Mutations in a minibinder designed against peptide deformylase

The target was peptide deformylase from a Candidatus Parcubacteria bacterium.

Target sequence: MKSLPLIPRDDPTLHQLSREVPDPRAPEIHQLIRDMQLTMRVKEGVGLAAPQVGQPLNIFVIDREFVDADRKRQSRWARWFPKQVPAVYINPELVRRSGDVVLLEEGCLSVPGVFGLVPRWEKVTLKAQDQNGRRFRVRASGLLAHVLQHEMDHLAGQLFTEKVKKYTTRK

Starting binder sequence: MLAELLRLLYEDAIDYARSYFGLSEEEAEDVRVRRSREEDEDGRPVESIAVEVDFEDVTVVHEVDSEGDVFAYYRPRPPRSR

Structure prediction before any mutation:
């Protein structure tokens, strides 16, 4: 397990469609996922997509502990009936977008020091596979919905800067 | 019971506003209940009920749907006309 270098923002891998993973259980896929999770932790990201580390594959990971803590803070129901948010998303597909579109501030590990307001759906439904090949569905709002849409853009070869309506200054 | 559900959604929305924005219940300017009917990705009906709490600059929303999923989110508010 090792932290992987982030590729430059102008690298073609960040600007092309990522490929489907035929076998989520393949040893090389599991190794990539472990390396991505370490990379995300070291770089202090809330999410990381495989293209950001030079792998044009339909995989992203999220900091489940951070997102779960945020979710539990928001709702007593989540504290009483906890549903763990999956940390690994293979071959994900956004299957529903609902609520309003709102402007939310985003940054990205691949575009350091740049932040801006990006239009995102309030709620999304995403289907994906875990590293055992099991299919699952996530219905998300708030921070989780925001992160999922951001990471899906990476798999489509898009950076948030392509969607920014207004750049912002961080403290 | 519906009244109990609405109370829980309201209390959760207030807790969310306090945690995320540092806003107190006394700063709430309006409270609305919203019912909606939508379709899921397979065309099946999904009903929901939400409590929306307006603060000066933000509306906080807590929502539950007929599948039992809970959603917490917010949206910016336009400046009040005055």
């Amino acid at each position: 397990m090792k932290s992987l270098p982030l590729i430059p923002r102008d690298d073609p891998t960040l600007h092309q469609l990522s490929r489907e993973v035929p076998d989520p259980r393949a040893p090389e896929i599991h190794q990539l996922i472990r390396d991505m999770q370490l990379t995300m932790r070291v770089k202090e990201g809330v999410g990381l997509a495989a293209p950001q580390v030079g792998q044009p594959l339909n995989i992203f990971v999220i900091d489940r502990e951070f997102v779960d803590a945020d979710r539990k803070r928001q709702s007593r129901w989540a504290r009483w009936f906890p549903k763990q948010v999956p940390a690994v998303y293979i071959n994900p597909e956004l299957v529903r977008r609902s609520g309003d579109v709102v402007l939310l501030e985003e940054g990205c590990l691949s575009v350091p020091g740049v932040f801006g307001l990006v239009p995102r759906w309030e709620k999304v439904t995403l289907k994906a596979q875990d590293q055992n090949g099991r299919r699952f569905r996530v219905r998300a709002s708030g921070l989780l919905a925001h992160v999922l849409q951001h990471e899906m853009d990476h798999l489509a070869g898009q950076l948030f800067t392509e969607k920014v309506k207004k750049y912002t200054t961080r403290k | 019971m519906l009244a109990e559900l609405l109370r829980l959604l309201y209390e959760d929305a207030i807790d969310y506003a306090r945690s995320y924005f540092g806003l107190s219940e006394e700063e709430a300017e309006d409270v609305r209940v919203r019912r909606s009917r939508e379709e899921d990705e397979d065309g099946r009906p999904v009903e929901s009920i939400a409590v929306e709490v307006d603060f000066e600059d933000v509306t906080v929303v807590h929502e539950v749907d007929s599948e039992g999923d809970v959603f917490a989110y917010y949206r910016p508010r336009p400046p009040r006309s005055r």

All structures and binding outcomes described here were predicted computationally, and none was measured.

The first mutant carried Y20→L/F71→V/R75→Y; relative to the starting design, predicted binding deteriorated. Binder Y20 had hydrogen-bonded to target D70, F71 had lain against target K123 and R139–S141, and R75 had formed salt bridges with target D100 and E122. The mutant could not be placed reliably, and no single mutation could be blamed. The starting design remained the template, the design on which further mutations were made.

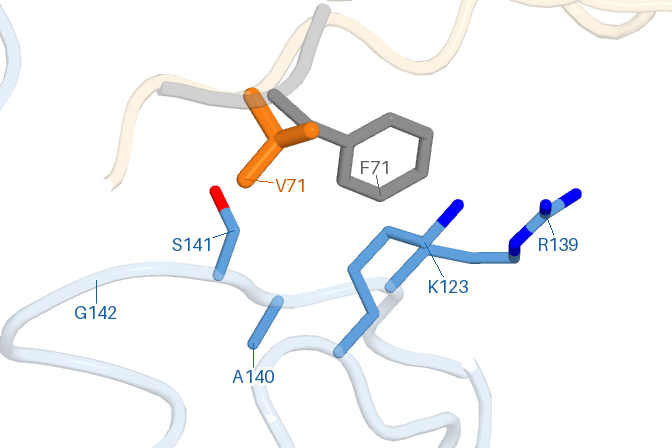
F71→V overlaid on the earlier pose near target K123 and R139–G142, with the old side chain gray, the new one orange and target residues blue. Dashes in these pictures mark polar contacts in a single prediction; a bond that most other predictions lack is treated as absent in the text.

With D15→Y, the target was predicted to be held far more tightly. In the binder's helix, D15 had formed a salt bridge with target R76. Tyrosine instead lay along target R73–R76 and hydrogen-bonded to R79 and the K72 backbone, while binder S19 and Y20 gained contacts with target R73. A broad ring with a polar tip probably suited this stretch better than a single charge pair. This mutant became the template.

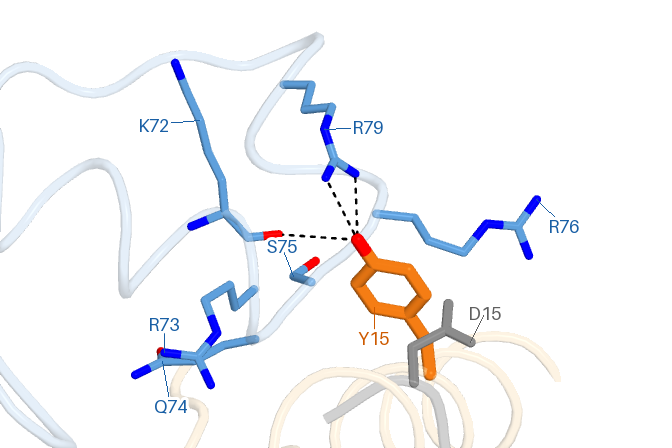
D15→Y beside target K72–R76 and R79.

D65→Y/A72→M was a large loss for predicted binding and gave no dependable complex. Binder D65 had paired with target R139, while A72 had touched target Q74 and hydrogen-bonded through its backbone to S141. Loss of the charge, crowding by methionine, or both may have been responsible.

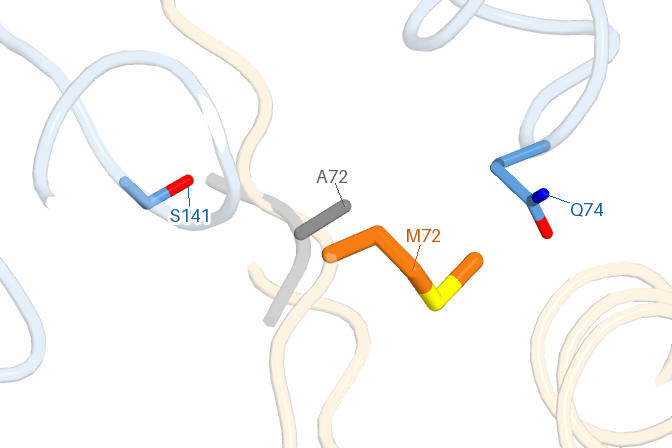
A72→M with target Q74 and S141.

D40→N/E41→K/E63→K was likely a severe setback. Binder E41 had formed salt bridges with target K127 and R137, and E63 with target K123, whereas D40 had only grazed target R96. The mutant's placement was uncertain, but removing three acids and adding two lysines plausibly caused repulsion from these basic strands.

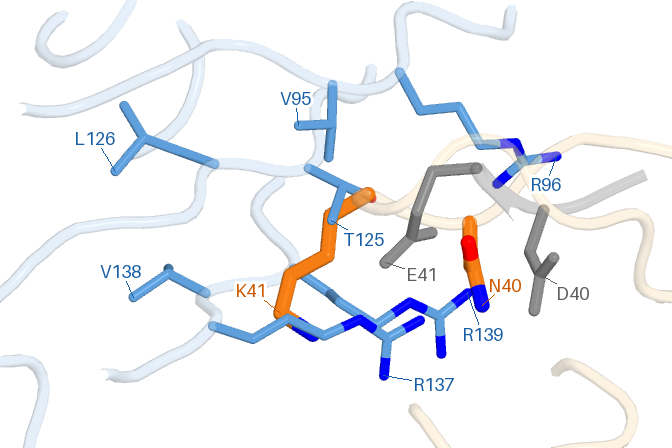
E41→K/D40→N overlaid on the earlier pose near target V95, R96, R137 and R139.

For Y15→M/D42→N, computed binding declined relative to the template. Methionine touched only target Q74, giving up the tyrosine's hydrogen bonds and most of its packing, and binder S19 and Y20 lost hold of target R73. Binder D42 had scarcely reached target K127, so position 15 seemed the likelier cause, although it was not tested separately.

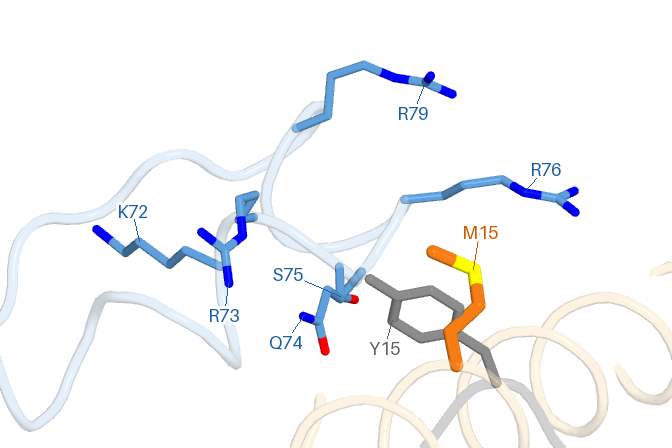
Y15→M beside target K72–R76 and R79.

On adoption of Y16→F/F71→Y, the target was expected to be held more tightly. Binder F16 still rested on target Q74, and Y71 kept the contacts with target K123, R139 and S141. Elsewhere, binder Y20 reached target Q74 and binder D40 paired with target R139, while binder E41 parted from target K127. The two rings' own contacts did not explain the gain, and neither mutation was isolated. Both were carried into the template.

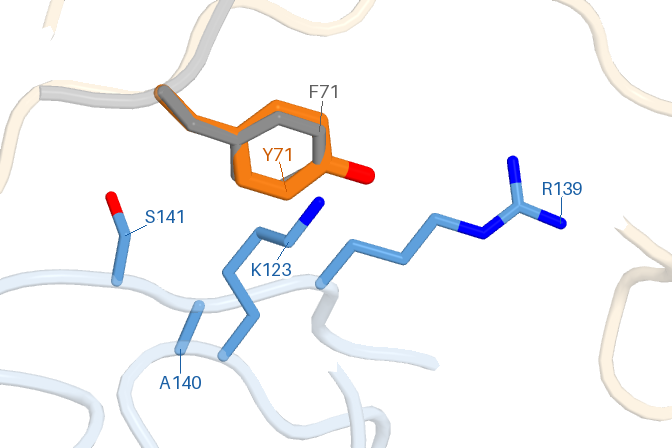
F71→Y with target K123 and R139–S141.

E41→M/D42→M was a heavy loss for modelled binding. In the new template, these loop acids had formed salt bridges, E41 with target R137 and R139, and D42 with target K127. M41 kept only the contact with target V95, and M42 found no stable partner. Hydrophobic side chains apparently could not replace charge pairing here.

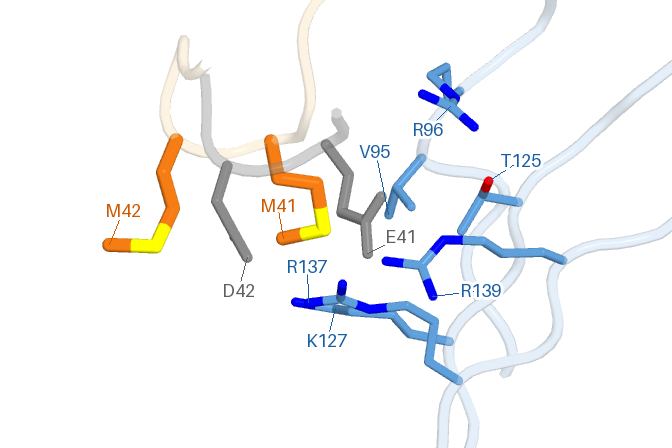
E41→M/D42→M near target V95, K127, R137 and R139.

D12→Y/Y20→K was likely a major setback. Binder D12 had touched target R76 and hydrogen-bonded to W77, whereas tyrosine touched only R76. Binder K20 formed a salt bridge with target D70, but gave up the ring's packing and brought a positive charge close to target R73. Either mutation could have unsettled the helix's fit.

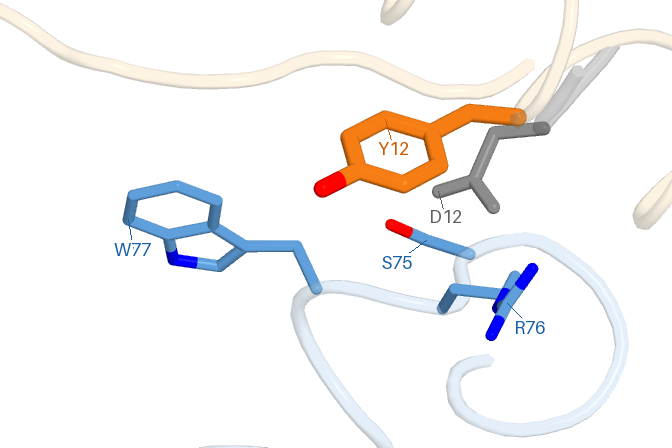
D12→Y with target S75, R76 and W77.

With Y73→F, predicted binding persisted essentially unchanged. Phenylalanine lay against target E122, K123 and S141 just as tyrosine had, suggesting that the hydroxyl contributed little. The template was left as it was.

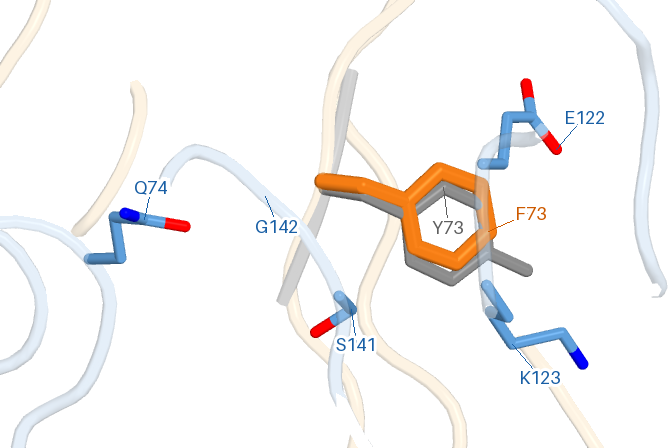
Y73→F near target E122, K123 and S141.

With R75→L in place, the target was predicted to be held far more weakly. Binder R75 had bridged target D100 and E122 and rested on V102. Leucine merely touched E122, and the neighboring binder Y74 lost contact with target L104. This acidic spot on a largely basic surface appeared to call for a long, positively charged side chain.

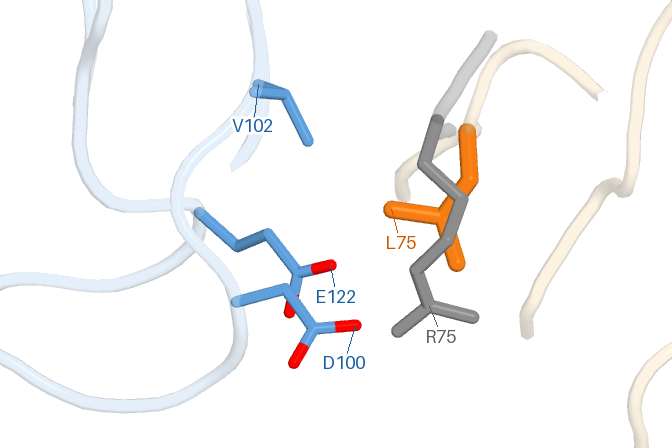
R75→L with target D100, V102 and E122.

E63→M was a loss for computed binding. Methionine preserved the packing against target K123 but could not form the salt bridge, which suggested that the glutamate's charge mattered beyond its bulk.

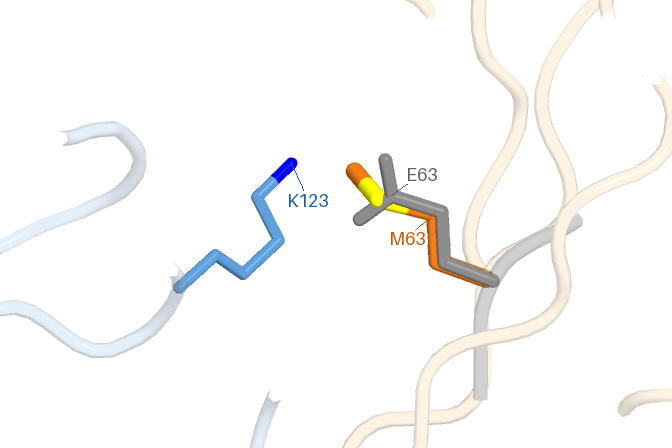
E63→M beside target K123.

Y20→H was likely a large setback. The binder's tyrosine had hydrogen-bonded to target D70 and nestled against D70, R73 and Q74, whereas histidine only brushed D70. The smaller ring probably lacked the reach to do both jobs.

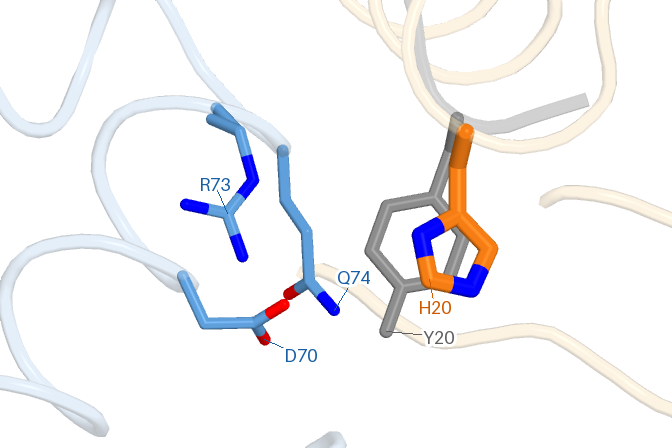
Y20→H with target D70, R73 and Q74.

For E39→K/E41→M/R75→Q, predicted binding deteriorated sharply, and no reliable complex emerged. Binder E39 had contacted target R96 through its backbone, which a new side chain need not disturb. The other two mutations removed the charges that had paired with target R137 and R139 and with target D100 and E122, a more plausible source of the damage.

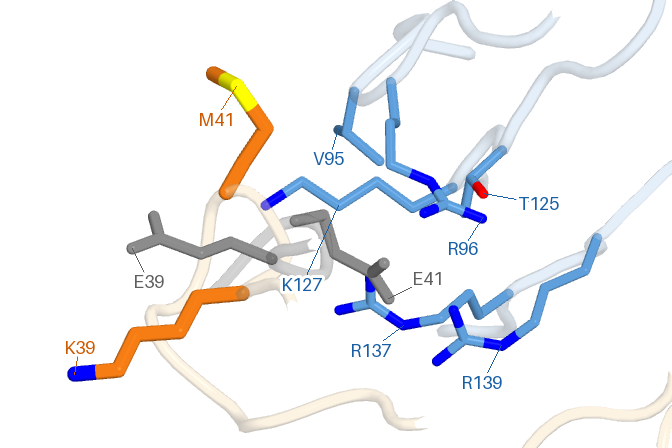
E41→M/E39→K near target V95, R96, R137 and R139.

Given E39→K/D69→L, the target was expected to be held about equally tightly. Binder K39 kept the backbone hydrogen bond to target R96. Binder L69 leaned on target R139, which lost its salt bridges to binder D40, E41 and D69 but gained one to D65. The cluster of acids may have allowed one partner to stand in for others. Neither mutation was retained.

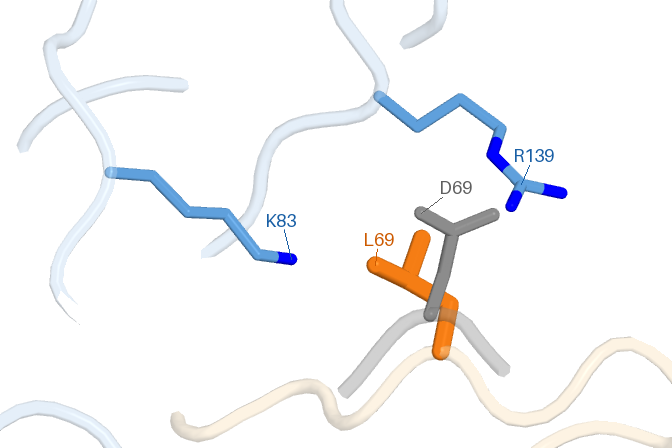
D69→L with target K83 and R139.

H62→Q/A72→H/Y73→F was a gain for predicted binding. Binder Q62 kept the hydrogen bond to the backbone of target Q74 but no longer touched S75. Binder H72 retained alanine's contacts with target Q74 and S141, and added packing against S75 and a backbone-to-backbone hydrogen bond with G142. Binder F73 kept the tyrosine's contacts. Because Y73→F alone had been neutral, the benefit probably involved position 62, position 72 or both. All three mutations were kept.

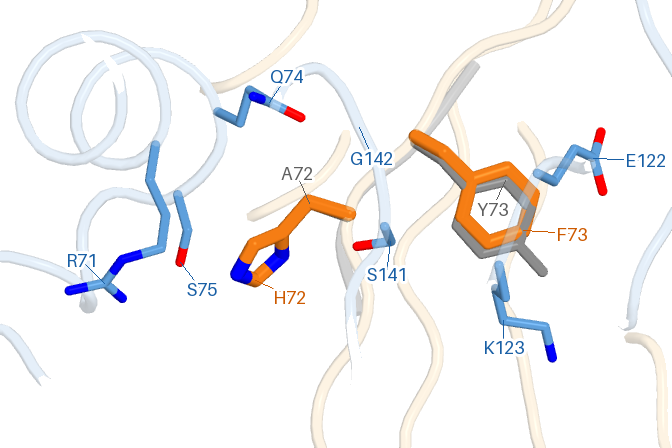
Y73→F/A72→H near target Q74, S75, E122, K123, S141 and G142.

This last mutant was the best design overall and was predicted to bind far better than the starting design, from which it differed by D15→Y/Y16→F/H62→Q/F71→Y/A72→H/Y73→F.

Final binder sequence: MLAELLRLLYEDAIYFARSYFGLSEEEAEDVRVRRSREEDEDGRPVESIAVEVDFEDVTVVQEVDSEGDVYHFYRPRPPRSR

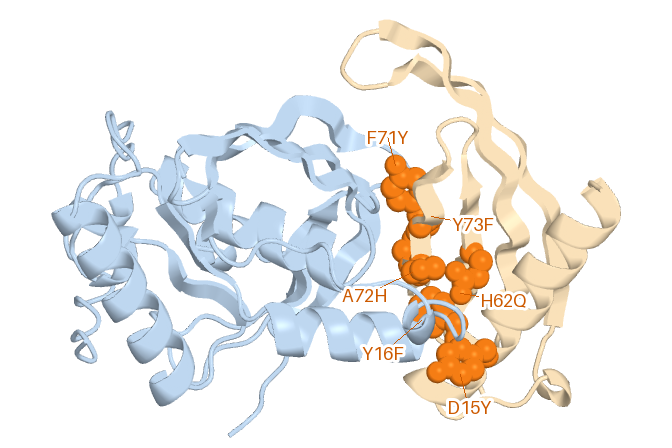
The final complex, with the target pale blue, the binder pale orange and the side chains that differ from the start as orange spheres.

Taken together, the predictions favored a binder helix that laid aromatic rings along target D70–R76. Tyrosines at binder positions 15 and 20, each combining packing with hydrogen bonding, had the clearest support, and were accompanied by D12 and F16. On the binder's strands, the favored design placed rings at positions 71 and 73 against target K123 and S141, and Q62 and H72 against target Q74, although these residues entered only in combinations.

The predictions also favored complementary charges: arginine at binder position 75 for target D100 and E122, glutamate at 63 for target K123, and acids around 41 and 42 for target K127, R137 and R139. Binder positions 39 and 69 tolerated the changes tried together there, and the hydroxyl at 73 was dispensable. The changes to avoid were smaller or non-aromatic side chains at binder positions 15 and 20, loss of the positive charge at 75, and hydrophobic or basic replacements for the acids at 63 and in the 41–42 loop.